# A nanobody against a peptidase M48 domain

A glutamate surrounded by aromatic side chains is the most distinctive residue of this site on a peptidase M48 domain-containing protein from Pseudomonadota. It lies in a helical stretch, with further helices and exposed loops nearby. The binder is a 119-residue nanobody, numbered sequentially and not by an antibody scheme. All structures and changes in binding described here come from computation, with nothing measured.

Target sequence: MNAVCRRVLALGLASVFSGGAAAVQLAYEPTALDWTSGEVGRIGAETLQQTVAHAARHDRLGCVQHCDRLQRIFDRLVVEARQQTRRAALLPWSLTVLHQDDSGAFALPDGQVVVSETLIDDRGLSDEALAFVLAHEMAHSLLEHERQLLTAGRLLLPRLVERSVPDMYVEFEFNFGLLKTLEPVLHQGEYEADELGLLLAALAGYAPARQLEFMQNEVAEDDGRRPLAATHPAATQRLLRLQERLPLAWRLYEAARRDTAGRRP

Starting nanobody: QVQLVESGGGLVQAGGSLRLSCAASGYFFSRFGMGWYRQAPGKERELVAGISAVGGITYYADSVKGRFTISRDNAKNTVYLQMNSLKPEDTAVYYCAAVSWQRGGVDYWGQGTQVTVSS

Folding the sequences together gives this model.
């Protein structure tokens, strides 16, 4: 039953690439995915194009306050993400920044990340918490969670096997019964993105304990409201799982700091 | 802050037509799927029609297929519901909604507009 997404394989501190600065690679193999990769990517690109056009029309596109820190953090994360798989090395990773917007942060299938400065300002995010947020979104692209969800939907509802990818998006948008049935897949995806996000940001030089500030704040601000289909697990459960991964994240952070200290100009 | 404002409701005889509009402001209209829901007195709110954020793909409840048409104009931040061949059973308050699957439900609701179909 749980064959759609398998695991993050944590490598020890073994180098995958030769050189004076050892790159730490997280061995990561997503579950075999059925059809739809090209169409999912194309729809993601169309979604981004529409998002950008709409934001520009309403004077909300672009960075106002956090430009240098956002670009610096994202660039460091991209370096680490590109070392994880051959696909990730070739993805057109990009960051789109919005202002005066309540969208938060999200990722599109091919590594296009969108973040609103309102999220940063409202939460008072540290660089480490912001790195975690961005890495979490990048992990959805790395792990192809959208394709995994489409695959699971078609497996659970055979009438959907003949549907195009756009028709599947309509089902996800409006068929709340389907989304409720898919909650375990959605929740597992969030746990995986949390874990991989924590580890990637640690590799990029962001202290693991400070990264958890984001989820600690989410626990503190949980108002108990529940949507009809919960696409995200409770923040308390997410925090618990992140805390269980802290020892590994610290080891990766410390290894990355040793390599960076040896290379610092 | 997001605001959705419905208009176009009213009283109409059975067999007649109405066109509902929903004007959206204060956010990213094109990022959301847009839907029309309705609620008759004493009943739960139900989906009537939806239109995706991307590609303009539509979804209809079985009770309205062939009679109702949803469309959107992203340049005007507006979604429409054309209702033809109206029946007394279509009498309800009609609500516009913005939906994203990432949040698992309706993100924003309008205030509603009354549609009354007399026999």
């Amino acid at each position: 039953m749980n064959a759609v997404c398998r695991r993050v394989l944590a490598l020890g501190l073994a180098s995958v690439f030769s050189g004076g600065a050892a790159a730490v690679q997280l061995a990561y193999e997503p579950t075999a995915l059925d059809w739809t990769s090209g169409e999912v990517g194309r729809i993601g690109a169309e979604t981004l194009q529409q998002t950008v056009a709409h934001a520009a029309r309403h004077d909300r596109l672009g960075c106002v306050q956090h430009c240098d820190r956002l670009q610096r953090i994202f660039d460091r994360l991209v370096v680490e993400a590109r070392q994880q798989t051959r696909r990730a090395a070739l993805l057109p990773w990009s960051l789109t920044v919005l202002h005066q917007d309540d969208s938060g942060a999200f990722a599109l299938p091919d590594g296009q990340v969108v973040v609103s400065e309102t999220l940063i300002d409202d939460r008072g995010l540290s660089d480490e918490a912001l790195a975690f947020v961005l890495a979490h979104e990048m992990a959805h692209s790395l792990l192809e969670h959208e394709r995994q969800l489409l695959t699971a939907g078609r497996l659970l509802l055979p009438r959907l096997v003949e549907r195009s990818v756009p028709d599947m998006y309509v089902e996800f948008e409006f068929n709340f019964g389907l989304l409720k049935t898919l909650e375990p897949v959605l929740h597992q995806g969030e746990y995986e993105a949390d874990e991989l996000g924590l580890l990637l940001a640690a590799l990029a030089g962001y202290a693991p304990a400070r990264q958890l500030e984001f989820m600690q704040n989410e626990v503190a601000e949980d108002d108990g409201r529940r949507p009809l289909a919960a696409t995200h697990p409770a923040a308390t459960q997410r925090l618990l799982r992140l805390q269980e991964r802290l020892p590994l994240a610290w080891r990766l952070y410390e290894a990355a700091r040793r390599d960076t200290a040896g290379r610092r100009p | 802050q997001v605001q959705l404002v419905e208009s176009g409701g009213g009283l109409v005889q059975a067999g007649g037509s109405l066109r509902l509009s929903c004007a959206a402001s204060g956010y990213f209209f094109s990022r959301f799927g847009m839907g029309w829901y309705r609620q008759a007195p004493g009943k739960e709110r139900e989906l009537v029609a939806g239109i995706s954020a991307v590609g303009g793909i539509t979804y209809y409840a079985d009770s309205v297929k062939g009679r109702f048409t949803i469309s959107r104009d992203n340049a005007k931040n507006t979604v429409y519901l054309q209702m033809n061949s109206l029946k007394p059973e279509d009498t309800a308050v009609y609500y516009c909604a913005a939906v994203s699957w990432q949040r698992g439900g309706v993100d924003y609701w309008g205030q509603g507009t009354q549609v009354t179909v007399s026999s």

The glutamate is the target's Glu173, and its aromatic neighbours are Tyr169, Phe172, Phe174 and Phe176. In the starting model, the nanobody's CDR3 lies across this stretch, CDR2 reaches the helix carrying Ile43 and Thr47, and CDR1 sits near the target's His54 and its Asp101–Ser103 loop. Each step mutates the working design, meaning the best nanobody so far, and is compared with it.

## The rim and the hydrophobic contacts

The first step, Tyr27→Phe + Thr58→Val + Gly105→Tyr, is predicted to destabilize the complex. These residues of CDR1, CDR2 and CDR3 originally just graze the target's His54, Val170 and Phe176, respectively. The variant has no reliable pose, so its contacts cannot be read. Removing hydroxyls or replacing a flexible glycine with a ring could each be costly, and their effects cannot be separated.

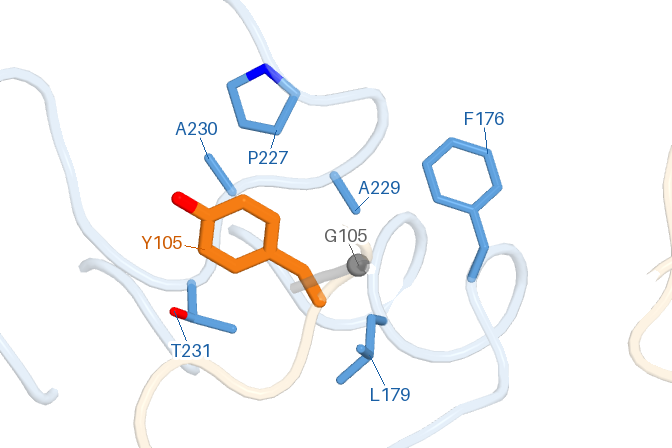
Gly105→Tyr near the target's Phe176, Leu179 and Ala229, with the old residue in gray, the new one in orange and target residues in blue. In every panel, a dashed line is a polar contact in that particular model; the description keeps to bonds found in a majority of the models.

Val54→Leu, in CDR2, ranks lower too. The valine packs against the target's Ile43 and Thr47, whereas the leucine variant cannot be placed with confidence. Both side chains are hydrophobic, which suggests that length or branching matters here.

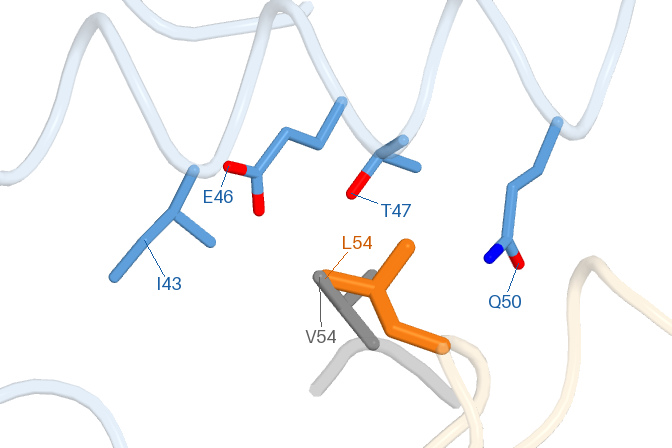
Val54→Leu beside the target's Ile43, Glu46, Thr47 and Gln50.

Val99→Ala, in CDR3, gives a predicted loss. Val99 rests on the target's Glu173, Phe174 and Phe176, and no dependable pose emerges with alanine. A lone methyl group probably covers too little of this largely aromatic surface. The starting nanobody remains the working design.

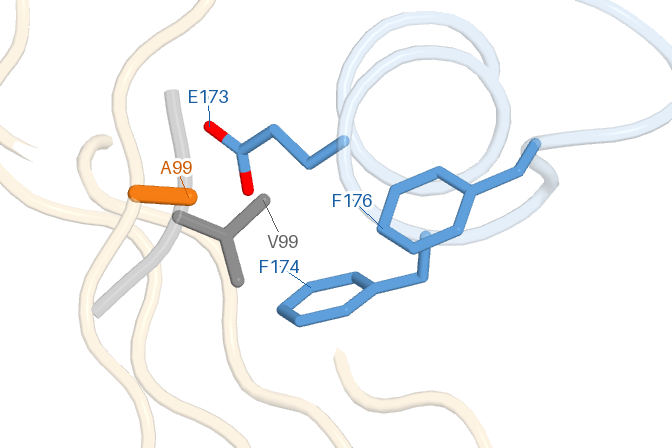
Val99→Ala, laid onto the earlier pose, with the target's Glu173, Phe174 and Phe176.

## CDR3 and its surroundings

Arg103→Asp is predicted to be strongly advantageous and is carried forward. The arginine only brushes the target's Pro227, Ala229 and Thr231, and the aspartate only Thr231, so direct contacts do not explain the gain. Elsewhere, the binder's Tyr27 now packs on His54 and hydrogen-bonds to the target's Asp101, while the binder's Trp101 reaches Tyr169. The binder's Phe28 leaves Ala55 and Leu98, and its Gly104 loses a backbone hydrogen bond to Ala229. The shorter, oppositely charged side chain may let the nanobody settle differently.

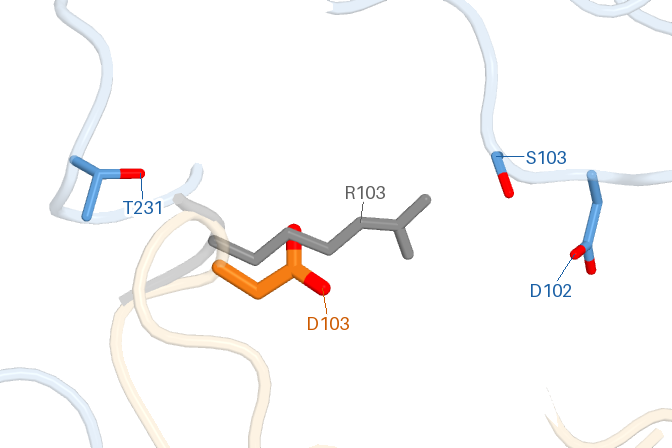
Arg103→Asp with the target's Asp102, Ser103 and Thr231.

Trp101→Tyr is predicted to be harmful, and tryptophan stays. Its indole fills a pocket formed by the target's Leu149, Tyr169, Phe172, Glu173 and Leu179. Tyrosine keeps most of this packing and adds a hydrogen bond to Glu146, but no longer packs on Glu173. The binder's Ser52 gains a hydrogen bond to Glu173, while its Tyr27 loses the one to the target's Asp101. In this setting, the new polar contacts apparently fail to repay what is lost.

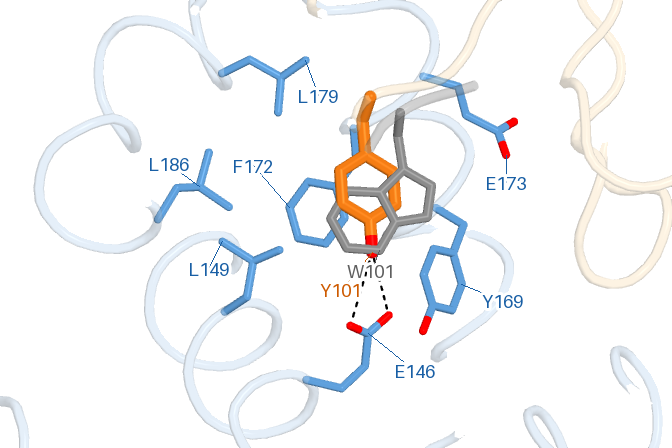
Trp101→Tyr among the target's Glu146, Leu149, Tyr169, Phe172, Glu173 and Leu179.

A large predicted loss follows Phe28→Lys + Gly50→Tyr + Gln102→Ser. In the working design, Phe28 of CDR1 and Gln102 of CDR3 form backbone hydrogen bonds with the target's His54 and Thr231, respectively, and Gly50 of CDR2 lies at the edge of Phe174. The variant's placement is uncertain. A tyrosine may be too bulky for the glycine's space, but any of the three mutations could be responsible.

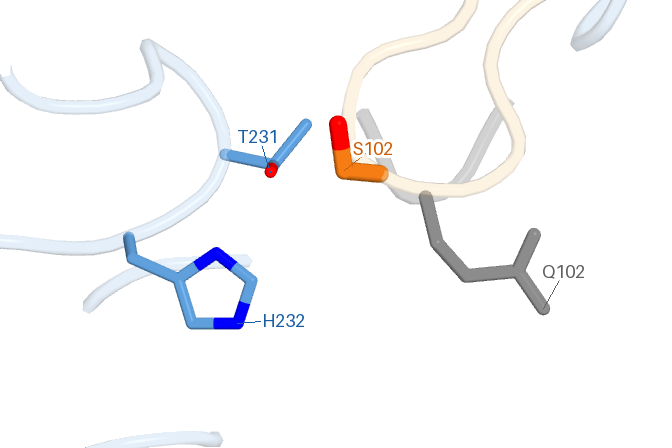
Gln102→Ser, laid onto the earlier pose, beside the target's Thr231 and His232.

Ser100→Asn is predicted to stabilize the complex and joins the working design. Neither residue makes steady contact with the target, although the hydrogen bond from the binder's Ser52 to Glu173 appears again. Any benefit is presumably indirect, perhaps through the shape of CDR3.

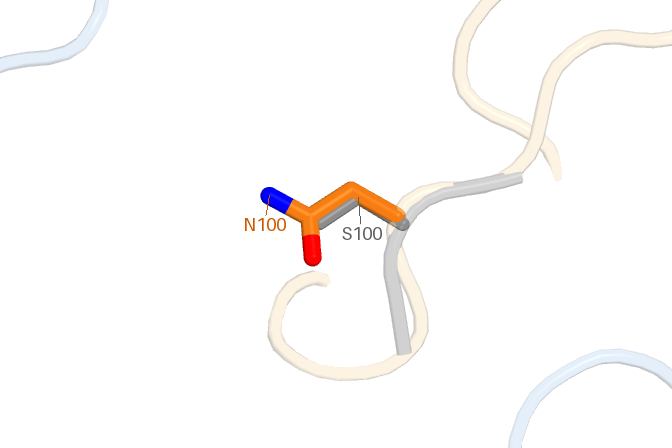
Ser100→Asn, with no target residue close enough to be drawn.

## CDR1, CDR2 and the aromatic pocket

Gly26→Pro + Val54→Thr + Gln102→Leu ranks far lower and is set aside. Gly26, in CDR1, has no persistent target contact. Val54 by now packs on the target's Pro166 and Tyr169, and Gln102 still makes its backbone hydrogen bond with Thr231. The variant yields no trustworthy pose. Proline could restrict CDR1 and threonine puts a hydroxyl into a hydrophobic contact, but neither effect is isolated from the leucine's.

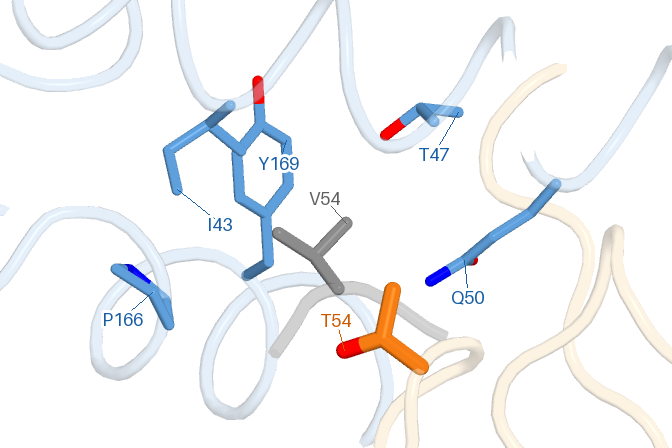
Val54→Thr, laid onto the earlier pose, with the target's Ile43, Thr47, Pro166 and Tyr169.

Phe28→Ser + Ile57→Gly + Trp101→Tyr is predicted to be helpful, and all three mutations are kept. Where Phe28 packed against the target's Asp101 and Ser103, serine hydrogen-bonds to Asp101, Asp102 and Ser103, with a backbone bond to Asp102 as well. A small hydroxyl side chain is a natural partner for this acidic loop. In CDR2, Gly57 gives up the isoleucine's packing on Pro166 and Val170, merely skimming the latter.

The binder's Tyr101 again bonds to Glu146, this time retaining the pocket packing, Glu173 included. In the framework, Ala75 meets the target's Arg57 and Asn77 bonds to His54, while the binder's Tyr27 stops packing on the target's His54, His58 and Arg60. Tyrosine alone ranked lower in an earlier background, so it may depend on its surroundings or be a cost that the other mutations outweigh.

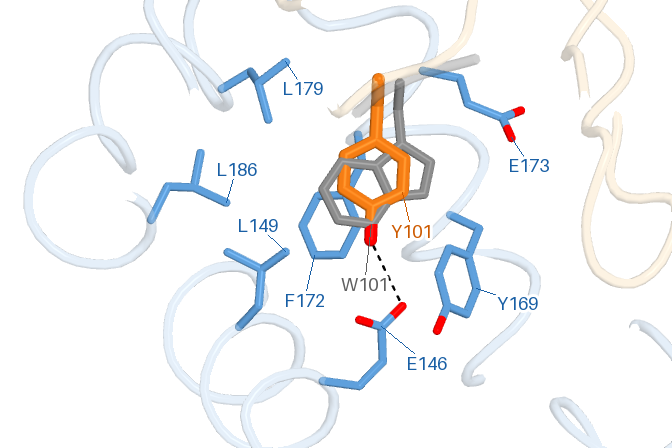
Trp101→Tyr with the target's Glu146, Leu149, Tyr169, Phe172, Glu173 and Leu179.

Ser30→Lys, in CDR1, is predicted to be damaging. Serine packs on the target's His54, and lysine keeps that contact while adding packing and a hydrogen bond with Gln50. The contacts do not account for the loss, though immobilizing a long, charged side chain may cost more than it returns. Serine is retained.

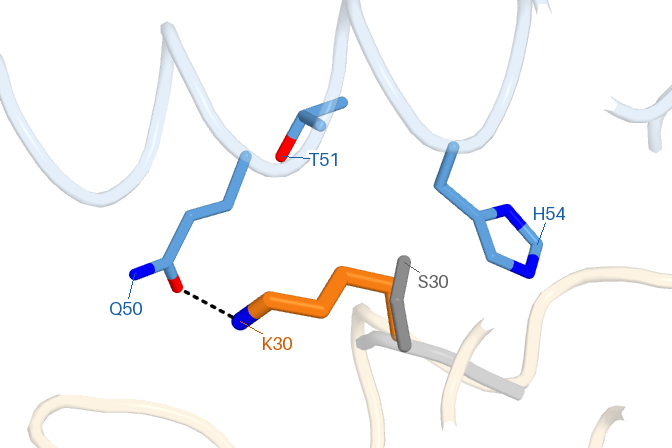
Ser30→Lys beside the target's Gln50, Thr51 and His54.

## The loop around the target's Thr231

Gln102→Lys is predicted to be tolerated, ranking about the same, so the working design keeps glutamine. Both residues make backbone hydrogen bonds with the target's Thr231 and His232. Such bonds can survive a change of side chain, which probably explains the indifference to this swap.

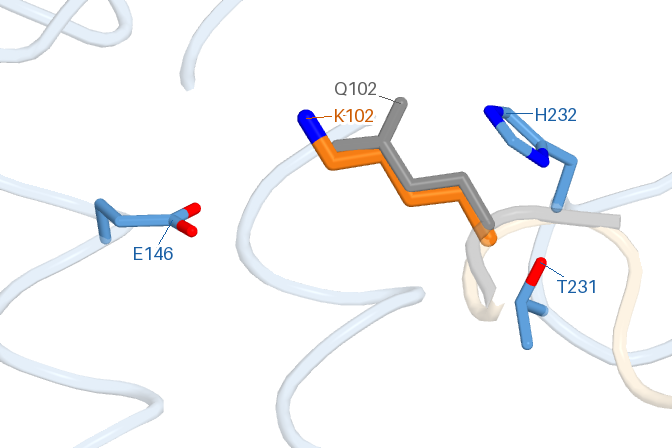
Gln102→Lys near the target's Glu146, Thr231 and His232.

Val54→Leu + Gln102→Lys + Gly104→Met is predicted to destabilize the complex severely. Leu54 keeps the valine's contact with the target's Tyr169 and extends to Ile43 and Thr47. Lys102 bonds to and packs on Thr231, but lacks the bond to His232. Gly104 had paired its backbone with those of the target's Leu228 and Ala229, whereas methionine packs on Leu179, Glu183, Ala230 and Thr231.

Elsewhere, the binder's Ser30 shifts from His54 to Gln50, its Ser28 loses the backbone bond to the target's Asp102, and its Ala75 leaves Arg57. The added packing seems a poor exchange for backbone pairing, but leucine has already ranked lower on its own, so methionine cannot be singled out.

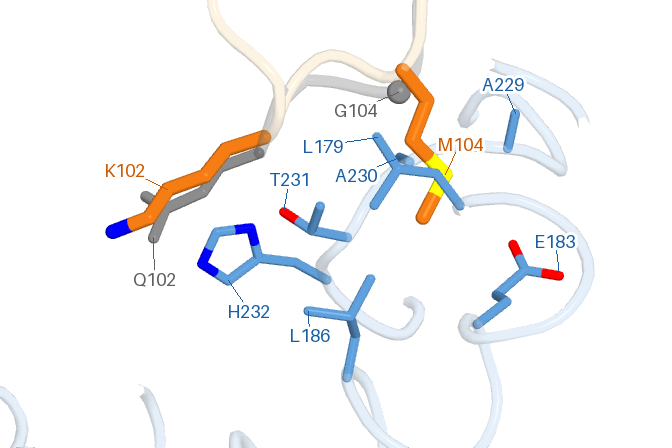
Gly104→Met and Gln102→Lys with the target's Leu179, Glu183, Ala230, Thr231 and His232.

Ser52→Thr + Val54→Leu + Gly104→Met brings a predicted loss and is not adopted. In CDR2, threonine replaces the serine's hydrogen bond to Glu173 with packing on the target's Tyr169, Val170 and Glu173, and Leu54 touches Thr47 in place of Tyr169. Met104 again lacks the glycine's backbone pairing, lying against Leu179, Glu183, Leu186, Ala230 and Thr231. Hydrogen bonds once more give way to packing, a plausible cause that cannot be pinned on one mutation.

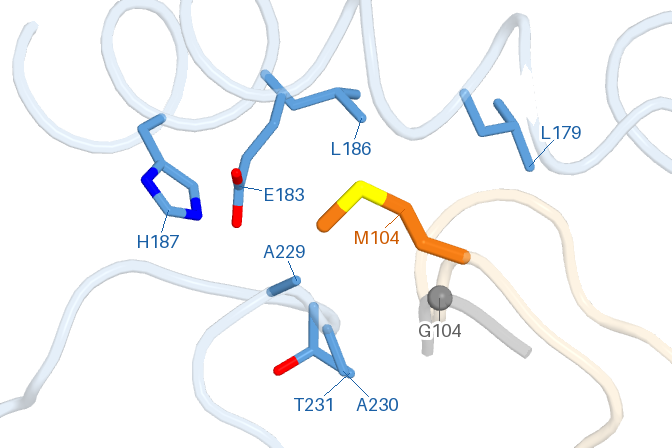
Gly104→Met among the target's Leu179, Glu183, Leu186, Ala230 and Thr231.

## The surface facing the target's Phe174

Gly35→Tyr, in CDR1, is predicted to be very harmful. Glycine makes only glancing contact with the target's Phe174. Tyrosine packs on Glu173 and Phe174 and hydrogen-bonds to the Glu173 backbone. However, the binder's Val99 loses its packing on Glu173, and its Gly104 loses the backbone bonds to Leu228 and Ala229. The ring appears to gain its own contacts by displacing CDR3.

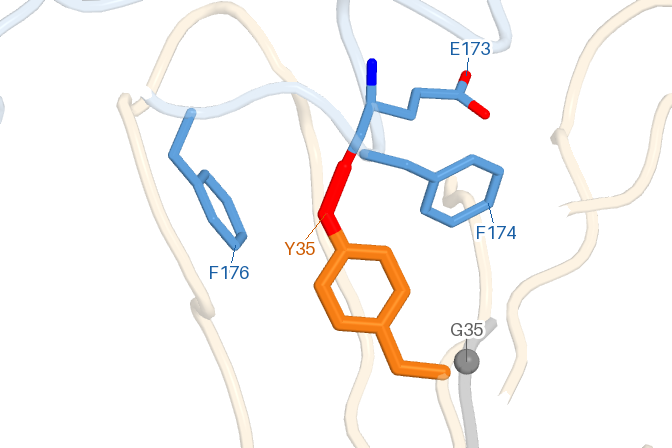
Gly35→Tyr against the target's Glu173, Phe174 and Phe176.

## The resulting interface

The best design overall carries Phe28→Ser + Ile57→Gly + Ser100→Asn + Trp101→Tyr + Arg103→Asp. It ranks far higher than the starting nanobody, and its predicted interface is confident.

Final nanobody: QVQLVESGGGLVQAGGSLRLSCAASGYSFSRFGMGWYRQAPGKERELVAGISAVGGGTYYADSVKGRFTISRDNAKNTVYLQMNSLKPEDTAVYYCAAVNYQDGGVDYWGQGTQVTVSS

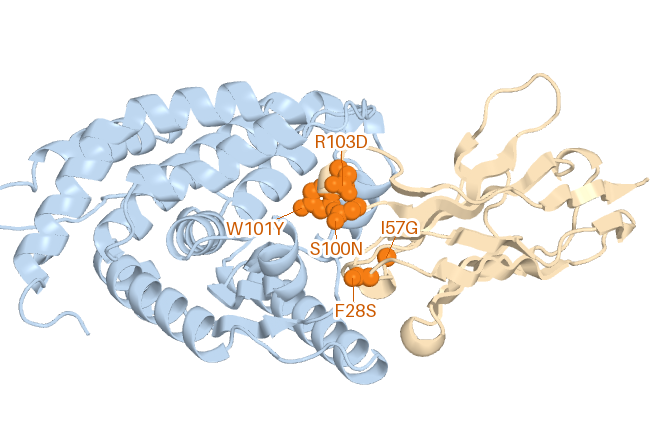
The whole final complex, with the target in pale blue, the binder in pale orange and the side chains that differ from the start as orange spheres.

The predictions favor a binder that surrounds the target's Glu173 with both packing and hydrogen bonds. An aromatic residue at binder position 101 fills the pocket beside Leu149 and Phe172, with tyrosine also reaching Glu146, though not clearly preferable to tryptophan. The binder's Val99, Val106 and Leu47 cover Phe174 and Phe176, its Val54 meets Tyr169, and its Ser52 and Ala53 backbone bond to Glu173.

Around this core, the models favor small or polar binder residues: serine at 28 against the acidic loop, serine at 30, and glycine at 104 for backbone pairing with Leu228 and Ala229. Position 102 holds Thr231 and His232 through backbone bonds and accepts glutamine or lysine. Asn100 and especially Asp103 are predicted to help despite little or no direct contact.

The predictions argue against shrinking the binder's Val99, lengthening its Val54 or Ser30, and placing a ring at Gly35. Extra contacts alone are a poor guide, particularly when they cost CDR3 its backbone hydrogen bonds to the target.